# Shaping a minibinder against Cse2

The starting design is a 64-residue minibinder that rests mainly on its first helix, with some support from its second. Its target is the CRISPR-associated protein Cse2 from Marichromatium.

Starting binder: MSRPRLLAHLSDLALDLIDELGGPDASAARYVEAFKELYKRNPHPGSPAFREEARREVERLRRQ

Target: MAKDTQSQDDDQMQEFRDLHARHAALPNGLQAELRRVDHPDTLRDCAGLYRLFPGVRPTDQQLRQAFLLPWCKEVESAQPLAQRCAEHIHERRIIQMARDTAPQDLIAFRRLLIHLHSQAPVGWLEVARLAQFWSDRCKRRFVEDFYLNLYSLDQGDAA

Predicted complex (target, then binder):
Amino acid sequence: MAKDTQSQDDDQMQEFRDLHARHAALPNGLQAELRRVDHPDTLRDCAGLYRLFPGVRPTDQQLRQAFLLPWCKEVESAQPLAQRCAEHIHERRIIQMARDTAPQDLIAFRRLLIHLHSQAPVGWLEVARLAQFWSDRCKRRFVEDFYLNLYSLDQGDAA
Amino acid sequence: MSRPRLLAHLSDLALDLIDELGGPDASAARYVEAFKELYKRNPHPGSPAFREEARREVERLRRQ
């Protein structure tokens, strides 16, 4: 029997929280190994991946999550990611990421998270949803959110 | 230049210089901090002189 939409969303959010906790519990050496990859396919060579997803062959969705996870310090953030990007990232970088095909688009997105990591900590739950549903539609929505936040910054400056 | 626009510009310069000179993406934040110091001496971050100073600073920091 299928779960209703509310119950499925809550289960998914809990799975993302659990993944974040499993990553935080990894030995420092495995965490460092996961941070050093530069391509999502290389994760399949990392022992840490199989500790994050025990007993299974990780799916493409799970690889995308593991690729971004080390760069998300907090489980949740009070500020949306698009707002942090508008504050810290040049629009040309956002546009280029959205235009890239797989896996270059995800690599570019991770580069943005790495840059934000020490300046404007990002929340994992939002990033996990982006990784789960990574698509042209997802990227278009992110670009729209980015420009709405950029416009808000420009209105504040102009006032 | 407003602070958010300045940060976006300096961040873009740091990533451009990593593309040009190599090195890990995680270094970009350290380079932005150094570029803020350069900005105090040369408040024209779009100028060729600023870019040249920034390049030299990245080269120096990469050797550490």
């Amino acid at each position: 029997m299928a779960k209703d939409t509310q119950s499925q969303d809550d289960d998914q959010m809990q799975e993302f929280r659990d993944l974040h906790a499993r990553h935080a519990a990894l030995p420092n050496g495995l965490q460092a190994e996961l941070r050093r990859v530069d391509h999502p396919d290389t994760l399949r060579d990392c022992a840490g991946l199989y500790r994050l997803f025990p007993g299974v062959r990780p799916t493409d969705q799970q690889l995308r999550q593991a690729f971004l996870l080390p760069w998300c310090k907090e489980v949740e953030s009070a500020q949306p990611l698009a707002q942090r990007c508008a504050e810290h990232i040049h629009e040309r970088r956002i546009i280029q990421m959205a235009r890239d095909t797989a896996p270059q688009d995800l690599i570019a997105f991770r580069r943005l998270l790495i840059h934000l990591h020490s300046q404007a900590p990002v929340g994992w739950l939002e990033v996990a949803r982006l990784a789960q549903f990574w698509s042209d539609r997802c990227k278009r929505r992110f670009v729209e959110d980015f420009y709405l936040n950029l416009y808000s910054l420009d209105q504040g400056d102009a006032a | 230049m407003s602070r958010p626009r300045l940060l976006a510009h300096l961040s873009d310069l740091a990533l451009d210089l990593i593309d040009e000179l190599g090195g890990p993406d995680a270094s970009a934040a350290r380079y932005v901090e150094a570029f803020k110091e350069l900005y105090k001496r040369n408040p024209h971050p779009g100028s060729p002189a600023f870019r040249e100073e920034a390049r030299r600073e990245v080269e120096r920091l990469r050797r550490q």

The binder's Asp12 and Asp16 form salt bridges with the target's Arg92 and Arg93, while its Asp19 and Asp25 pair with Arg111. Between them, the binder's Leu15 lies against Arg93 and Arg111. Every structure and binding effect here is a computer prediction, not a measurement.

Each round makes two changes to the best design so far. Changed residues always belong to the binder.

## The two helices and the histidine-lined face

Q: What happens with aspartate in place of Ala26 and tyrosine in place of Val32?

A: The pair is expected to reduce affinity sharply. The original residues only graze the target's Ile114, His115 and Gln119. The variant has no reliable pose, so the cause is unclear.

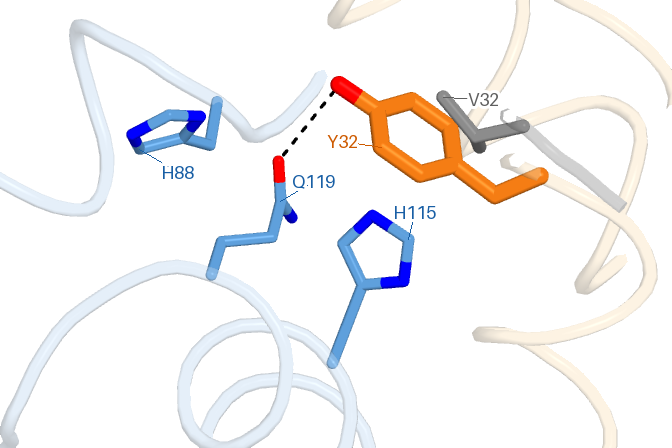
Tyrosine in place of Val32 near the target's His88, His115 and Gln119, with old side chains gray, new ones orange and target residues blue. The close-ups each come from a single predicted structure, whose polar contacts are dashed; only those that persist from model to model count as bonds in the text.

Q: What about serine in place of both Arg5 and Ala8?

A: This is predicted to be very harmful. Arg5 pairs with the target's Asp154, and Ala8 rests on its His90. Serine lacks the former's charge and is more polar than the latter, which may explain why no convincing pose emerges.

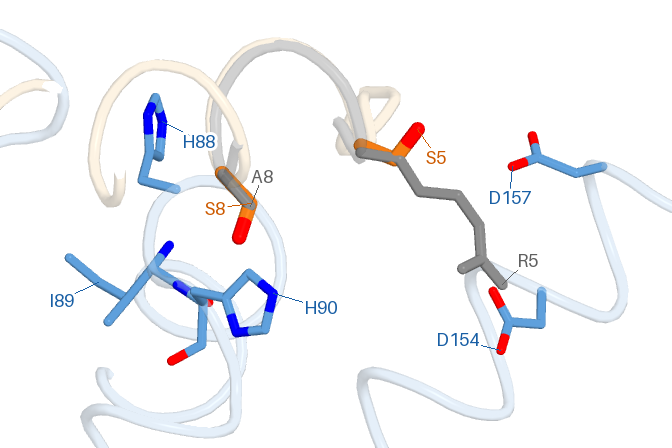
Serine in place of Arg5 and Ala8, overlaid on the earlier pose near the target's His90 and Asp154.

Q: How does the binder fare with histidine in place of Arg5 and isoleucine in place of Leu7?

A: The changes are predicted to be strongly deleterious, and the placement becomes uncertain. Histidine, shorter and mostly uncharged, is probably a poor partner for the target's Asp154. Leu7 only brushes the target's Glu87 and His88.

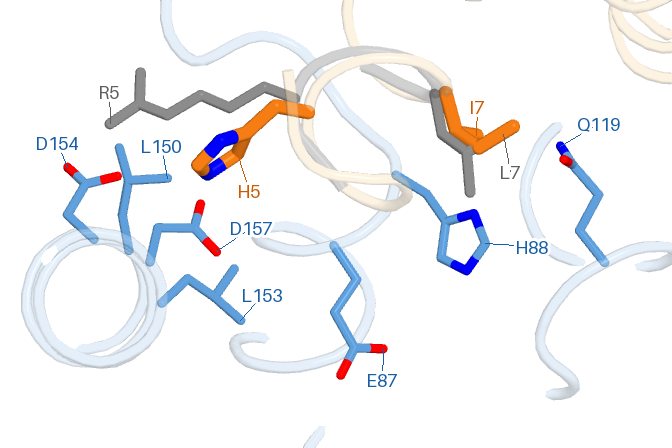
Histidine in place of Arg5 and isoleucine in place of Leu7, overlaid on the earlier pose near the target's Glu87, His88 and Asp154.

Q: Suppose we put arginine in place of Ala8 and threonine in place of Asp12?

A: Affinity is expected to fall steeply. No dependable pose remains. Adding positive charge and removing negative charge near the target's Arg92 and Arg93 plausibly works against the fit.

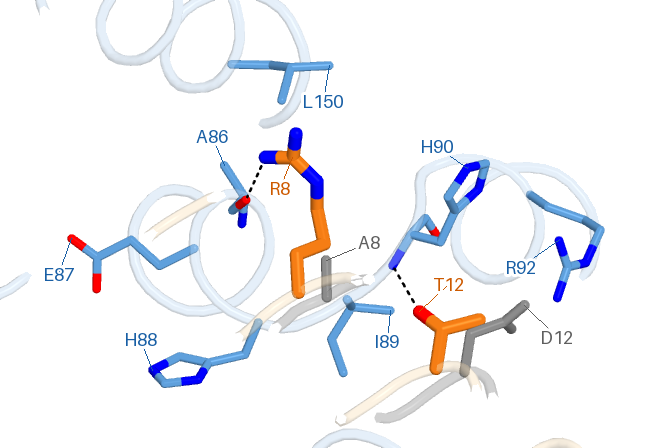
Arginine in place of Ala8 and threonine in place of Asp12, near the target's His90 and Arg92.

Q: What follows from glycine in place of Ala8 and proline in place of Ala29?

A: The combination is predicted to be harmful. The alanines touch the target's His90 and Gln119, respectively. Both replacements can unsettle a helix, but without a trustworthy pose neither can be singled out.

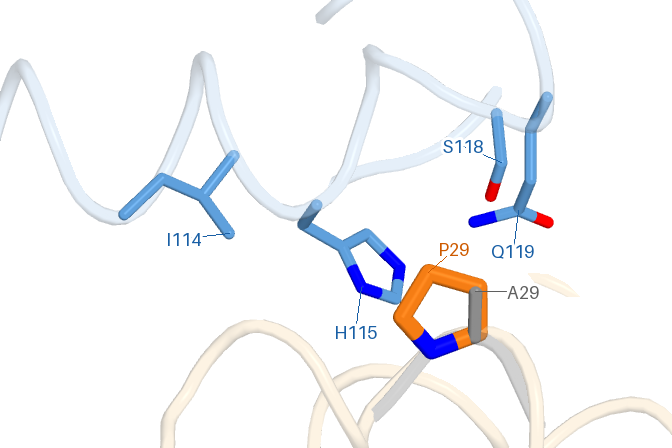
Proline in place of Ala29, overlaid on the earlier pose near the target's Ile114, His115 and Gln119.

## The arginine patch and its neighbors

Q: What comes of isoleucine in place of Asp12 and phenylalanine in place of Leu15?

A: A large drop in affinity is expected, and the pose is unresolved. Isoleucine cannot reproduce Asp12's salt bridges to the target's Arg92 and Arg93, though the ring could also contribute.

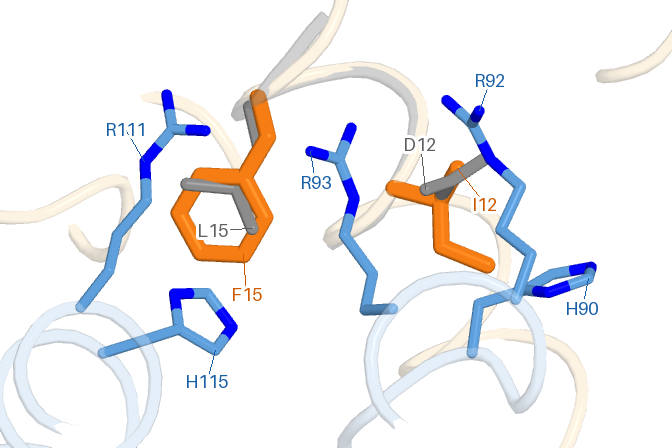
Isoleucine in place of Asp12 and phenylalanine in place of Leu15, overlaid on the earlier pose near the target's Arg92, Arg93 and Arg111.

Q: And phenylalanine in place of Leu15 with serine in place of Pro24?

A: This is expected to enhance affinity greatly, and it becomes the best design so far. The binder shifts, losing Arg5's salt bridge. Phe15 lies against the target's Arg111 and Ile114, a suitable surface for a flat, nonpolar ring. Where proline had no steady contact, Ser24 hydrogen-bonds to the target's Asp38, as does Asp25's backbone. Both changes carry forward and share the credit.

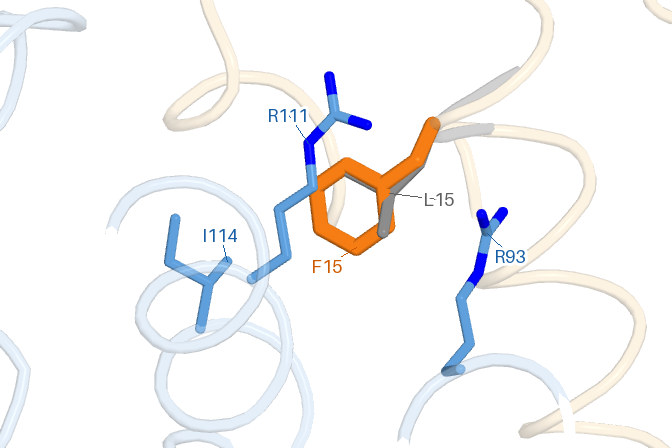
Phenylalanine in place of Leu15 near the target's Arg93, Arg111 and Ile114, with the old binder overlaid on the new pose.

Q: What does serine in place of Arg5 do alongside glutamine in place of His9?

A: Together they are predicted to be very harmful. The original residues make only glancing contacts, but the binder's Ala8 and Asp12 both lose their hold on the target's His90, which may be the cost.

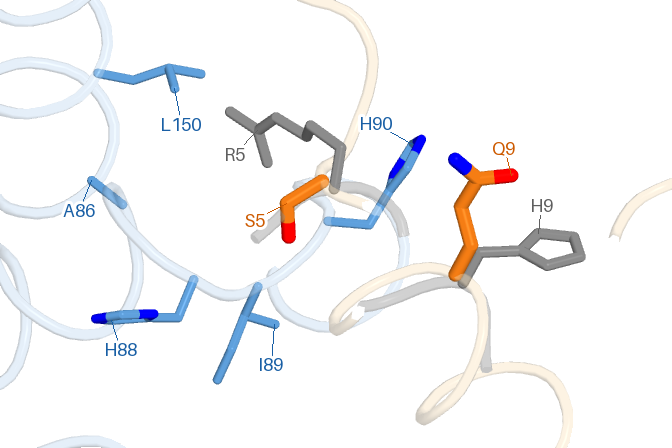
Serine in place of Arg5 and glutamine in place of His9, near the target's His88 and His90.

Q: How about serine in place of Arg5 with aspartate in place of Ser24?

A: The result is predicted to be strongly deleterious. Position 24 loses its hydrogen bond and brings a negative charge near the target's acidic Asp38. Repulsion is plausible, although every variant lacking Arg5 also fares badly.

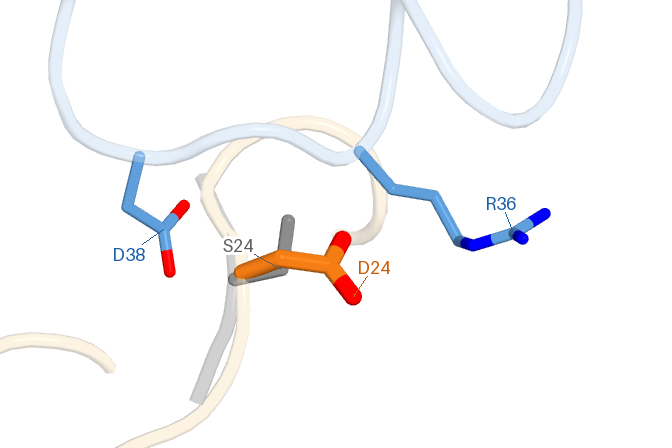
Aspartate in place of Ser24, near the target's Arg36 and Asp38.

Q: What if we put glutamine in place of His9 and aspartate in place of Ser11?

A: These changes are expected to reduce affinity greatly. Asp11 keeps serine's hydrogen bond to the target's His115 and adds a salt bridge to its Arg93. However, the binder's Asp12 and Asp16 each lose a bond to that arginine, suggesting competition for one partner.

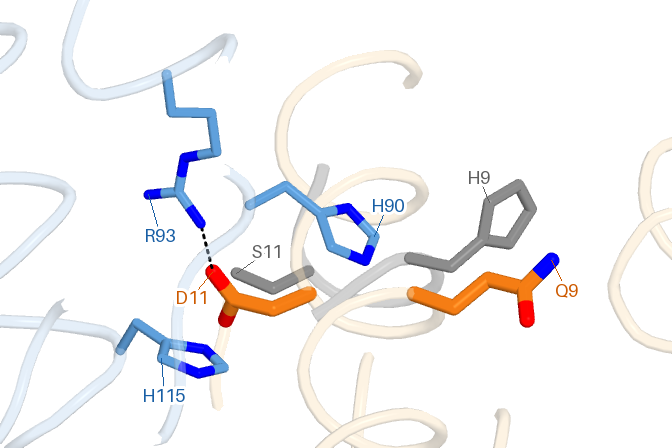
Glutamine in place of His9 and aspartate in place of Ser11, near the target's His90, Arg93 and His115.

Q: What is the effect of tryptophan in place of Phe15 and tyrosine in place of Ala26?

A: It is predicted to be highly deleterious. Tyr26 still meets the target's Trp71, but Trp15 leaves its Ile114 for other neighbors. The binder shifts, breaking hydrogen bonds to the target's His90 and His115, perhaps because of the added bulk.

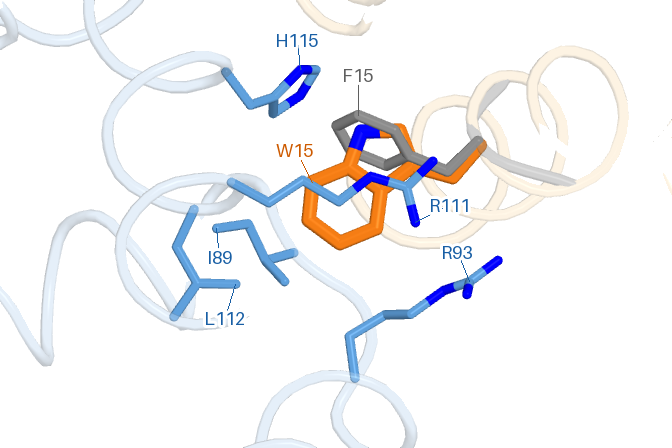
Tryptophan in place of Phe15 near the target's Arg93, Arg111, Leu112 and His115, with the old binder overlaid on the new pose.

Q: How do arginine in place of Asp19 and isoleucine in place of Asp25 fare?

A: They are predicted to be very harmful, leaving no credible pose. Both aspartates pair with the target's Arg111, so the changes remove two attractions and probably add a repulsion.

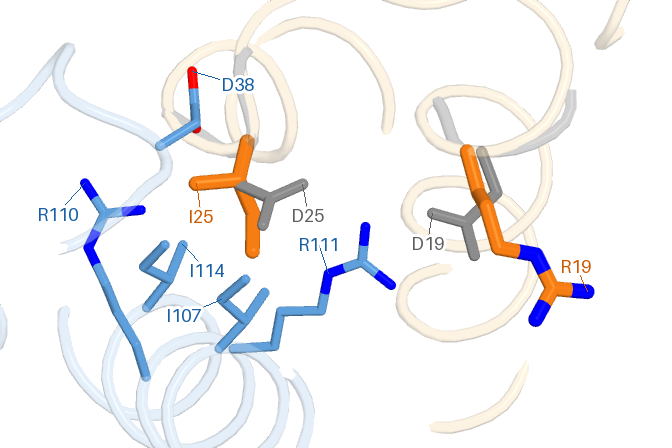
Arginine in place of Asp19 and isoleucine in place of Asp25, overlaid on the earlier pose near the target's Asp38 and Arg111.

Q: What happens with glutamine in place of Leu7 and tyrosine in place of Asp12?

A: The pair is predicted to be neutral and is not kept. Tyr12 rests on the target's Arg93 but gives up aspartate's salt bridges. Gln7 sits closer to the target's Gln119 than leucine does, and the binder's Ser24 gains a hydrogen bond to the target's Arg36 backbone, possibly compensating.

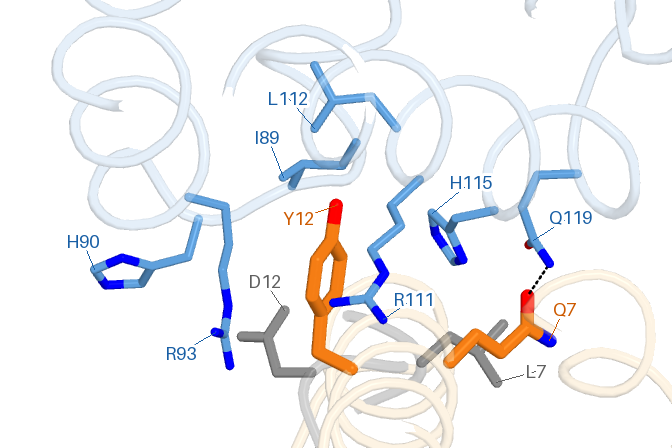
Glutamine in place of Leu7 and tyrosine in place of Asp12, near the target's His90, Arg93 and Gln119.

## The second helix and the contacts along the first

Q: What about lysine in place of Leu7 and glycine in place of Ala26?

A: Affinity is expected to drop sharply. Lys7, like leucine, only skims the target. Glycine lacks the methyl group that rests on the target's Trp71 and may also loosen the helix.

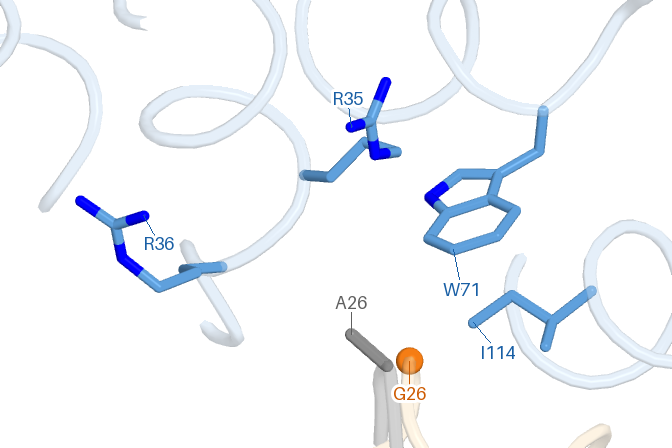
Glycine in place of Ala26, near the target's Arg36, Trp71 and Ile114.

Q: Suppose we put aspartate in place of Ser27 and proline in place of Ala29?

A: This is predicted to be beneficial, and both changes join the best design so far. Neither old residue has a steady contact in the shifted pose. Asp27 now forms a salt bridge with the target's Arg36, and Pro29 sets its nonpolar ring against the target's Ile114. Proline is often tolerated near a helix's start; its earlier showing may reflect the accompanying glycine or the different pose.

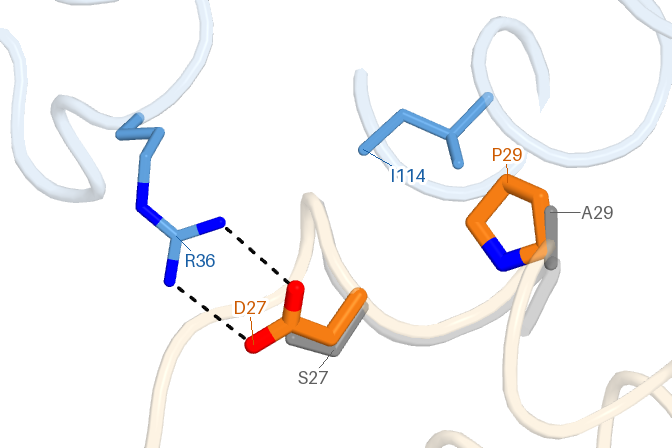
Aspartate in place of Ser27 and proline in place of Ala29, near the target's Arg36 and Ile114.

Q: What follows from serine in place of Leu7 and tyrosine in place of Asp12?

A: The changes are expected to reduce affinity. Ser7 gains a hydrogen bond to the target's Gln119, while Tyr12 again forfeits aspartate's bonds to the target's His90, Arg92 and Arg93. Tyrosine's effect seems to depend on the accompanying residues.

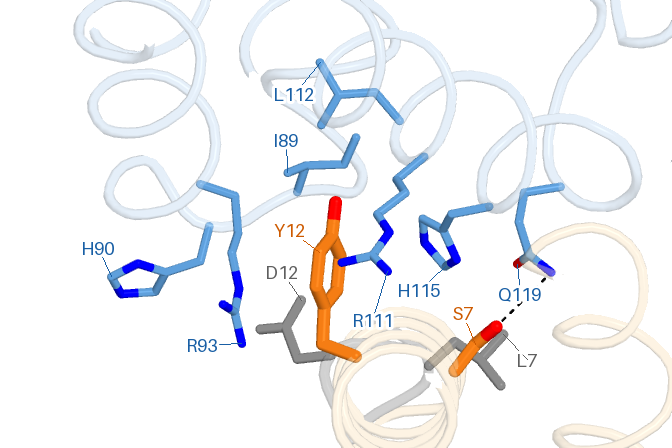
Serine in place of Leu7 and tyrosine in place of Asp12, near the target's His90, Arg93 and Gln119.

Q: How does the binder fare with arginine in place of Pro4 and leucine in place of Ala28?

A: The pair is predicted to be strongly deleterious. Both positions gain contacts: Arg4 pairs with the target's Asp154 and Asp157, and Leu28 meets its Ile114 and His115. Yet the binder's Ser11 and Asp12 lose their hydrogen bonds to the target's His115 and His90, which may matter more.

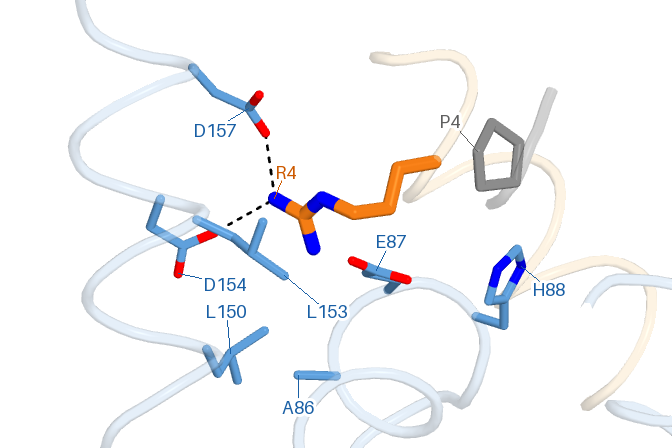
Arginine in place of Pro4, near the target's Glu87, Leu153, Asp154 and Asp157.

Q: What comes of glutamine in place of Phe15 and glutamate in place of Asp27?

A: This is predicted to be very harmful. Gln15 hydrogen-bonds to the target's Arg93 but loses the ring's contact with its Ile114. Glu27 keeps the charge yet misses the target's Arg36, suggesting that length matters too.

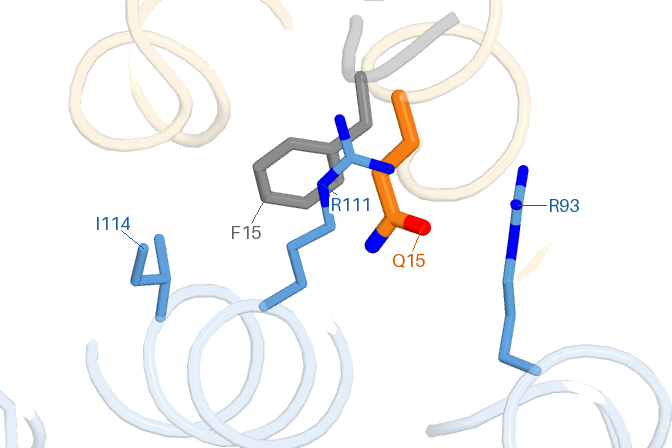
Glutamine in place of Phe15, near the target's Arg93, Arg111 and Ile114.

## The whole interface

The best design overall carries Phe15, Ser24, Asp27 and Pro29. It has a confidently modelled interface and is expected to bind far more tightly than the start.

Its sequence: MSRPRLLAHLSDLAFDLIDELGGSDADAPRYVEAFKELYKRNPHPGSPAFREEARREVERLRRQ

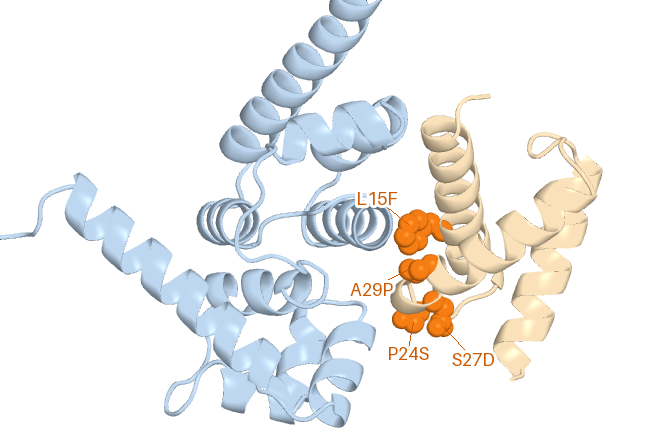
The final complex, with the target pale blue, the binder pale orange and side chains that differ from the start as orange spheres.

The predictions favor aspartates facing the target's arginines: the binder's Asp12 at Arg92 and Arg93, Asp19 and Asp25 at Arg111, and Asp27 at Arg36. They also favor nonpolar rings, the binder's Phe15 and Pro29, against the target's Ile114. Small residues complete the fit, with alanines at binder positions 8 and 26 against the target's His90 and Trp71, and serines at 11 and 24 bonding to its His115 and Asp38.

Since changes come in pairs, individual effects remain inferences. The predictions disfavor replacing the binder's Arg5, putting tryptophan or glutamine at position 15, and adding acids at 11 or 24. They also warn against buying new contacts at the expense of the hydrogen bonds to the target's His90 and His115.